# Side-chain substitutions in a minibinder against an IrrE N-terminal-like domain-containing protein

The target is an IrrE N-terminal-like domain-containing protein.

Target sequence: MTADDLLTYAQAHGLHIIECPLPGTLCGLYDDTTRTIYLHDRLNGRQRRCTLLHELIHAHYHDGPRTGPYGAREEQRTRRLTASTLISLPEYRLAEQIYDGDVYRMACELDVTVQVLRDYQALLVEQPAAMTAQRAYA

Starting binder sequence: MISFILTEKKNGNVIVSFSLEGPYTGEEVLKALEEMKEYVLAKYPPERLFVALKFFEFMRRIWSEQAKKEAQ

This is the structural model for those sequences.
């Protein structure tokens, strides 16, 4: 799933894509009122791929403005789905073994941002029983 | 340089975007955004500006947060 595939999907579903400067480390935003994705105009390939999927997930759920506690829950769900869509457990385990837990090198190997990799790691901590044999002995 | 791009869609909507060449403070970006908003409000009827006005609203919000951060 490339950034170009995601752009094609977005346009086919009637989403507007506007590339423009965004402040700080902000890579993208979604506005459901106008069905518009705002994308930072100077993302590298991994950032662009991860950001496009992130905003498309917001669009799929018709998420409102990302403010306050209800925006935090929408953002958490979106981060979780972005990470689990882009990273498989077999790929993660292999990268972890090869790079001895070096998150930067693992993120490069998995073709994701470090933030997406950390979001995936948080998923593993939250649901270890679903991802391990711990339940098998009970 | 702060450059604005206006695109007129088939449905009559005006789409606004911009680019920055060189470093600018959040306050400088906010000033340019406000000037451009005033320009499009004077140039186009309101029924063509729904998307553009949302663009300015979002940009003002996020760049205001940046300007506050720079003032700290």

All structures and effects on binding described here are predicted by a model, not measured in a laboratory.

## 1. Ser19 to Lys

Changing Ser19 to Lys, on the binder's second strand, is predicted to improve binding. Both side chains only graze the target's Pro21 and Asp41, so the contacts do not explain the gain, although a positive charge near Asp41 may help. This mutant becomes the parent, the best design so far and the basis for the next substitution.

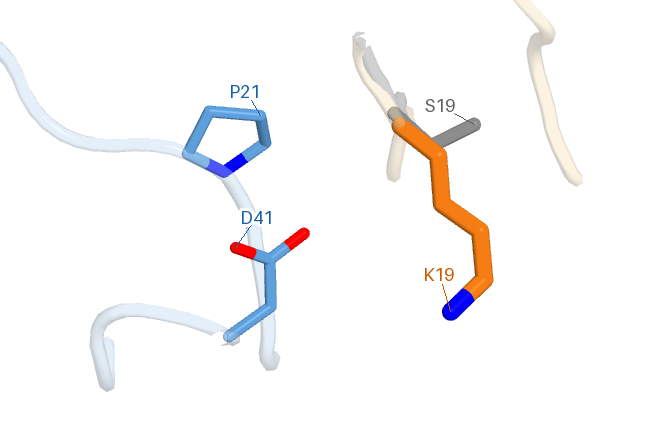
Ser19 to Lys, with the old side chain in gray, the new one in orange, and target residues Pro21 and Asp41 in blue. These views use one predicted model apiece and draw its polar contacts as dashes; only those that persist from model to model count as bonds in the text.

## 2. Met59 to Ser

Met59 to Ser, in the binder's second helix, is strongly disfavored by the calculation. Methionine lies against the target's Cys20, Leu22 and Tyr38, whereas the short, polar serine makes no lasting contact. Binder residues Phe50, Lys54 and Phe58 each lose a contact too, suggesting that filling this hydrophobic patch helps seat the whole helix. The parent keeps Met59.

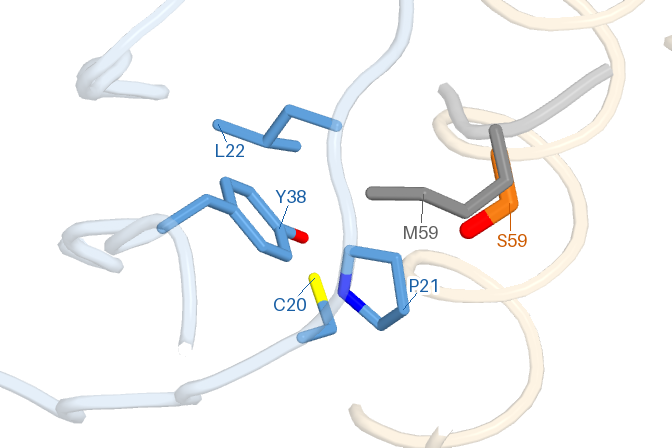
Met59 to Ser beside target residues Cys20, Pro21, Leu22 and Tyr38.

## 3. Phe18 to Ile

With Phe18 changed to Ile on the binder's second strand, predicted affinity decreases sharply. The phenyl ring rests on the target's Cys20 and Pro21, while the mutant cannot be placed reliably on the target at all. This particular parent may depend on the ring to hold its position, but there are no trustworthy new contacts to compare. Phe18 stays.

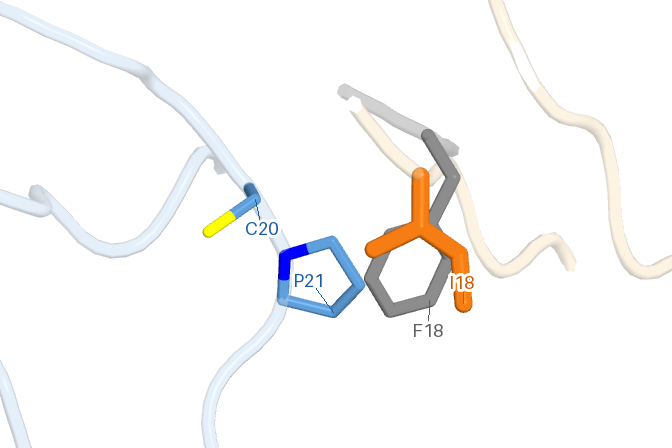
Phe18 to Ile with the target's Cys20 and Pro21.

## 4. Lys54 to Arg

Replacing Lys54 with Arg in the second helix is expected to enhance affinity. Arginine preserves lysine's contacts with the target loop residues Thr33 and Thr34 and adds a salt bridge to the target's Asp31. Since both residues are positive, the advantage probably lies in the longer reach and broad guanidinium group of arginine. Arg54 is carried forward.

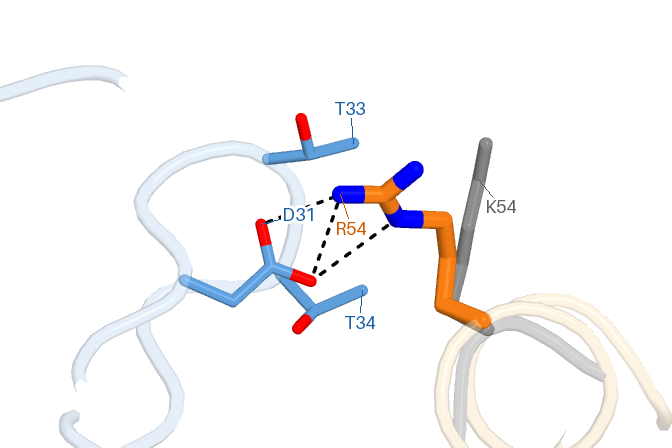
Lys54 to Arg near target residues Asp31, Thr33 and Thr34.

## 5. Arg54 to Tyr

The Arg54 to Tyr mutant comes out behind in the prediction. Tyrosine still leans on the target's Thr33 and Thr34, but its uncharged ring cannot form the salt bridge to Asp31. Covering the threonines apparently does not make up for losing the charge pair, and the parent retains arginine.

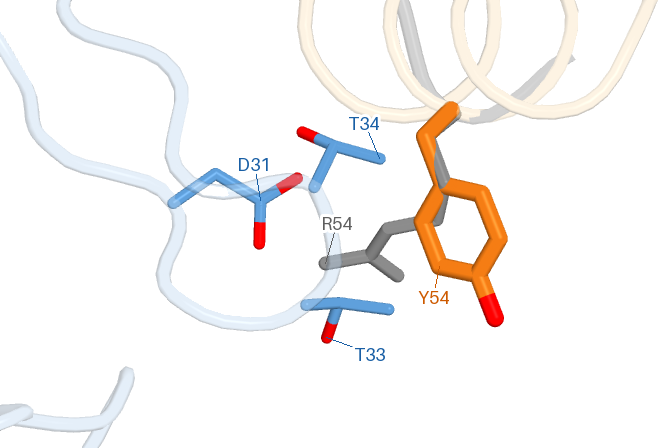
Arg54 to Tyr, shown with Asp31, Thr33 and Thr34 of the target.

## 6. Ile62 to Leu

The calculation favors Ile62 to Leu, farther along the second helix. In the parent, isoleucine touches the target's Pro23 and Leu29; leucine touches Pro23 and Leu26. The binder's Arg54 also shifts its packing from the target's Thr33 to Asp31.

Leucine is the same size as isoleucine but branches farther from the backbone, which may suit both the helix and this nonpolar surface. Leu62 joins the parent.

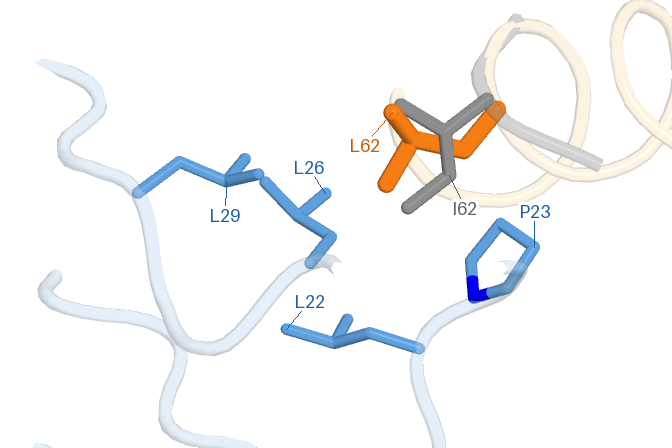
Ile62 to Leu among target residues Leu22, Pro23, Leu26 and Leu29.

## 7. Arg54 to Pro

Arg54 to Pro is predicted to impair binding severely. Arginine pairs with the target's Asp31 and contacts Thr34, whereas the proline mutant has no dependable bound arrangement. Proline lacks both the charge and the backbone amide hydrogen that a helix uses, so it probably disturbs the second helix as well as removing the salt bridge. The substitution is dropped.

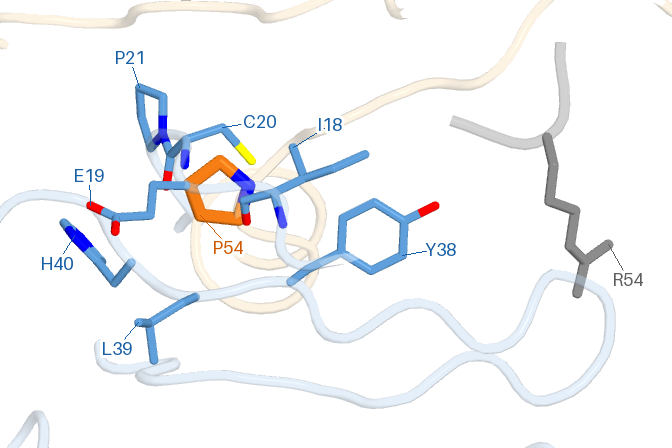
The Arg54 to Pro mutant overlaid on the parent's pose, with target residues Ile18 through Pro21 and Tyr38 through His40.

## 8. Leu62 to Phe

Exchanging Leu62 for Phe is expected to reduce affinity. The ring keeps leucine's contacts with the target's Pro23 and Leu26 and also reaches Leu29, while the binder's Arg54 regains the target's Thr33. These additions do not explain the setback, and they show that touching more of the target need not mean a better predicted fit. Leu62 remains.

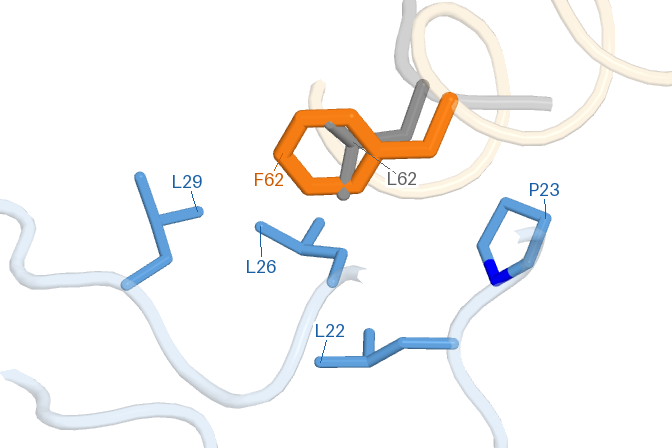
Leu62 to Phe next to the target's Leu22, Pro23, Leu26 and Leu29.

## 9. Lys9 to Asp

When Lys9 on the binder's first strand becomes Asp, predicted affinity increases. Lysine has no stable partner on the target, while aspartate forms a hydrogen bond to the target's His16. The substitution both adds this bond and removes a long, positive side chain, and this comparison alone cannot say which matters. Asp9 is adopted.

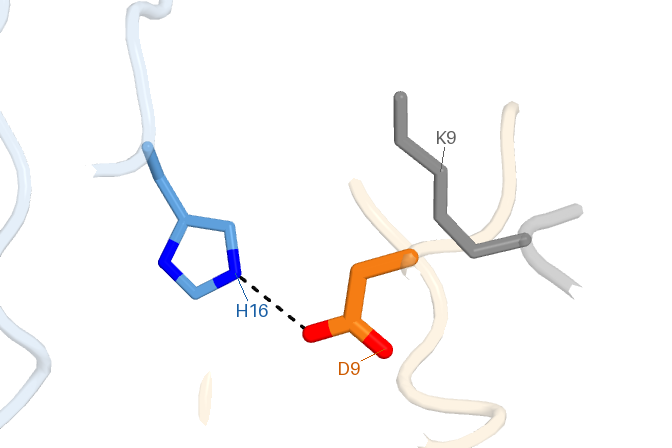
Lys9 to Asp with target residue His16.

## 10. Phe50 to Met

Phe50 to Met, in the second helix, leaves predicted binding about the same. Either side chain only brushes the target's Thr34, and new packing between the binder's Asp9 and the target's His16 brings no evident benefit. So light a contact at position 50 probably has little preference between a ring and a flexible nonpolar chain. The parent is unchanged.

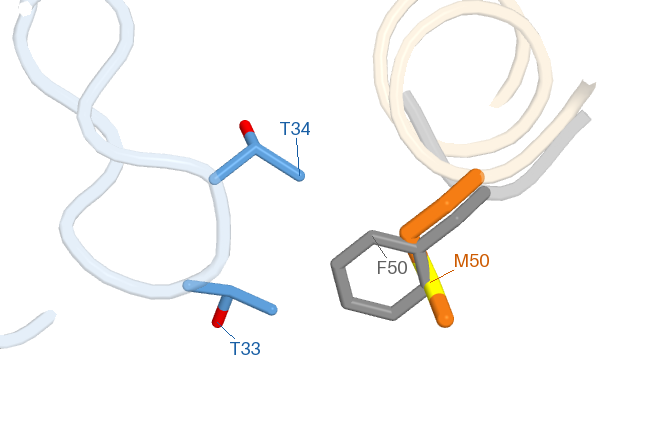
Phe50 to Met beside the target's Thr33 and Thr34.

## 11. Lys19 to Arg

The Lys19 to Arg mutant comes out roughly level with the parent in the prediction. Lysine sits at the fringe of the target's Pro21 and Asp41, and arginine forms a salt bridge with Asp41. The cost of shedding water and immobilizing a flexible side chain may cancel what that bridge offers. Lys19 is kept.

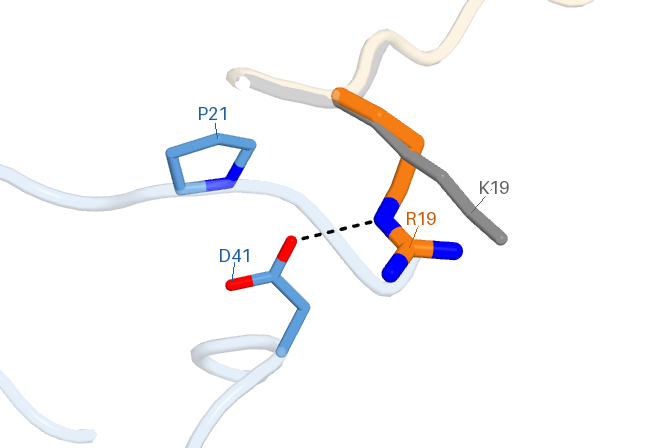
Lys19 to Arg near target residues Pro21 and Asp41.

## 12. Phe58 to Ile

Phe58 to Ile, in the second helix, comes out ahead in the prediction. Phenylalanine contacts the target's Leu29, Asp31 and Tyr38, and isoleucine keeps only the latter two. A lost contact does not itself explain a gain, but a smaller nonpolar residue may sit more comfortably beside the salt bridge between the binder's Arg54 and the target's Asp31. This mutant is the new parent.

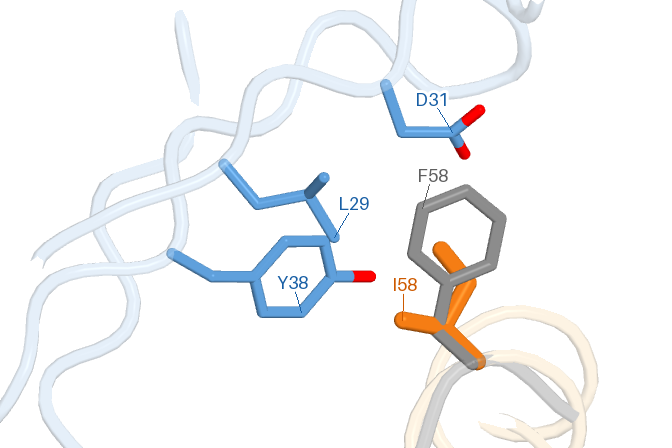
Phe58 to Ile with Leu29, Asp31 and Tyr38 of the target.

## 13. Asp9 to Leu

Predicted affinity hardly moves when Asp9 is changed to Leu. The hydrogen bond to the target's His16 disappears, and leucine makes only glancing contact with that residue. The bond therefore seems dispensable, and the earlier gain here may owe more to removing lysine. Asp9 stays in the parent.

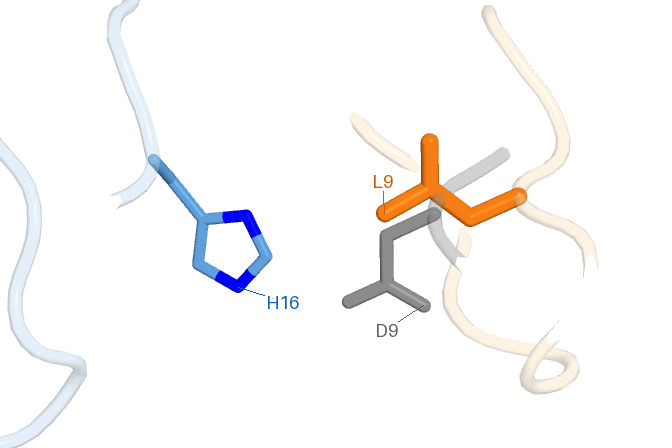
Asp9 to Leu beside the target's His16.

## 14. Lys19 to Arg with Ile58 present

Lys19 to Arg, now in a parent carrying Ile58, makes no appreciable difference to the calculation. Where lysine skims the target's Pro21 and Asp41, arginine lies against Asp41, forms a salt bridge with it and donates a hydrogen bond to the backbone of the target's Glu19. In two backgrounds, then, extra polar contacts here bring no predicted advantage. The parent keeps lysine.

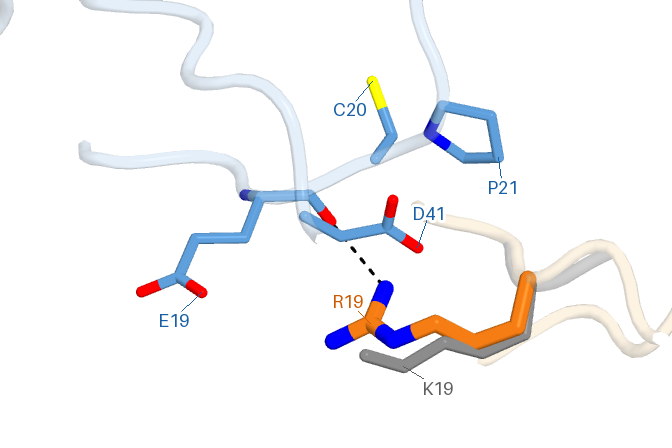
Lys19 to Arg with target residues Glu19, Cys20, Pro21 and Asp41.

## 15. Leu62 to Trp

Leu62 to Trp is expected to leave affinity essentially unchanged. Like phenylalanine, tryptophan adds the target's Leu29 to the contacts with Pro23 and Leu26. This time the binder's Gln66 also gains a hydrogen bond to the backbone of the target's Gly24, which might offset a cost of fitting in a ring. Size alone cannot explain this position, since the larger ring is tolerated and the smaller is disfavored. Leu62 is retained.

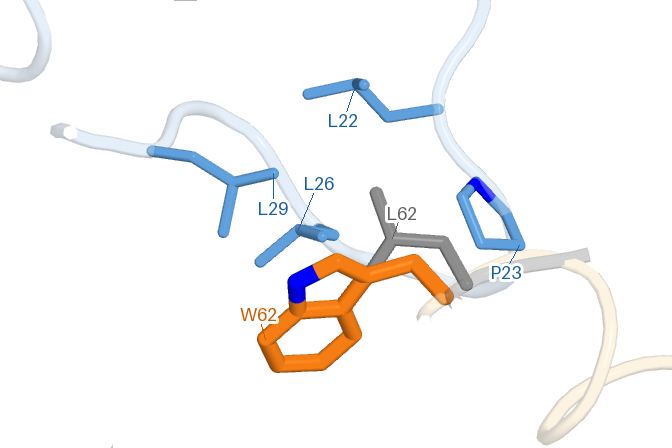
Leu62 to Trp among the target's Leu22, Pro23, Leu26 and Leu29.

## 16. Phe18 to Ile in the current parent

Repeated in the current parent, Phe18 to Ile is neither favored nor disfavored by the calculation. Isoleucine holds on to the target's Pro21 but loses Cys20. The binder's Met59 also loses the target's Leu22, and its Trp63 loses Pro21.

The same substitution carries a large predicted penalty in mutant 3. Arg54, Leu62, Asp9 and Ile58, added since then, may together steady the interface enough to absorb the loss, though none can be singled out. Phe18 remains.

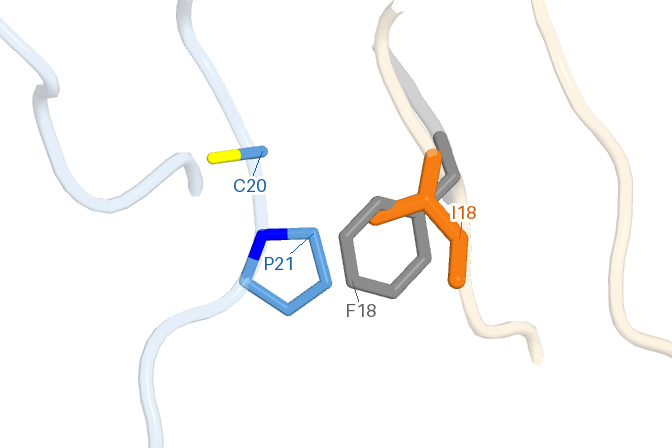
Phe18 to Ile next to target residues Cys20 and Pro21.

## The final design and what the target wants

The best design overall is mutant 12, which combines Lys9 to Asp, Ser19 to Lys, Lys54 to Arg, Phe58 to Ile and Ile62 to Leu. It comes out far ahead of the starting binder in the prediction, and its interface is modelled with confidence.

Final binder sequence: MISFILTEDKNGNVIVSFKLEGPYTGEEVLKALEEMKEYVLAKYPPERLFVALRFFEIMRRLWSEQAKKEAQ

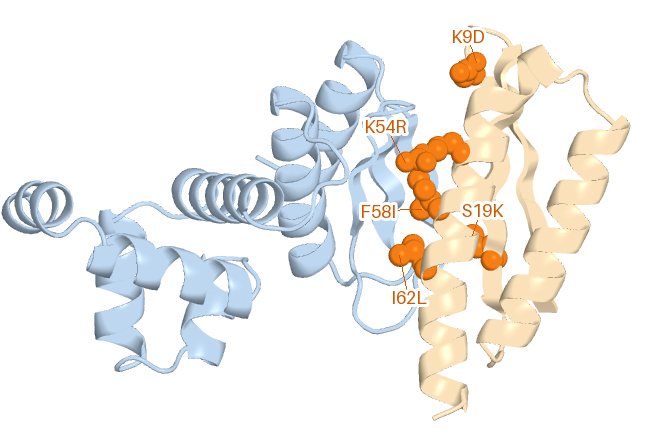
The final complex, with the target in pale blue, the binder in pale orange and the side chains that differ from the start as orange spheres.

The predictions favor a binder that meets this target mainly with a strand and a helix. On the strand, Ser17 and Leu20 make hydrogen bonds to the target's Glu19 and Arg42, while Ile15 covers the target's Ile18. Phenylalanine is the safer choice at binder position 18, over the target's Cys20 and Pro21.

On the helix, the calculation favors a long nonpolar Met59 against the target's Cys20, Leu22 and Tyr38, and an Arg54 that reaches the target's Asp31. Medium-sized aliphatic residues fare well nearby, with isoleucine at binder position 58 and leucine at 62. The binder's Val51, Phe55, Trp63 and Gln66 add to the modelled contact surface, but their preferences are untested. At the binder's margins, Asp or Leu serves at position 9, Lys or Arg at 19, and Phe or Met at 50.

The predictions argue most strongly against shrinking Met59 to serine or putting proline at 54, and also against tyrosine at 54 and phenylalanine at 62. They favor preserving the hydrophobic center and the charge pair with the target's Asp31 over simply adding contacts.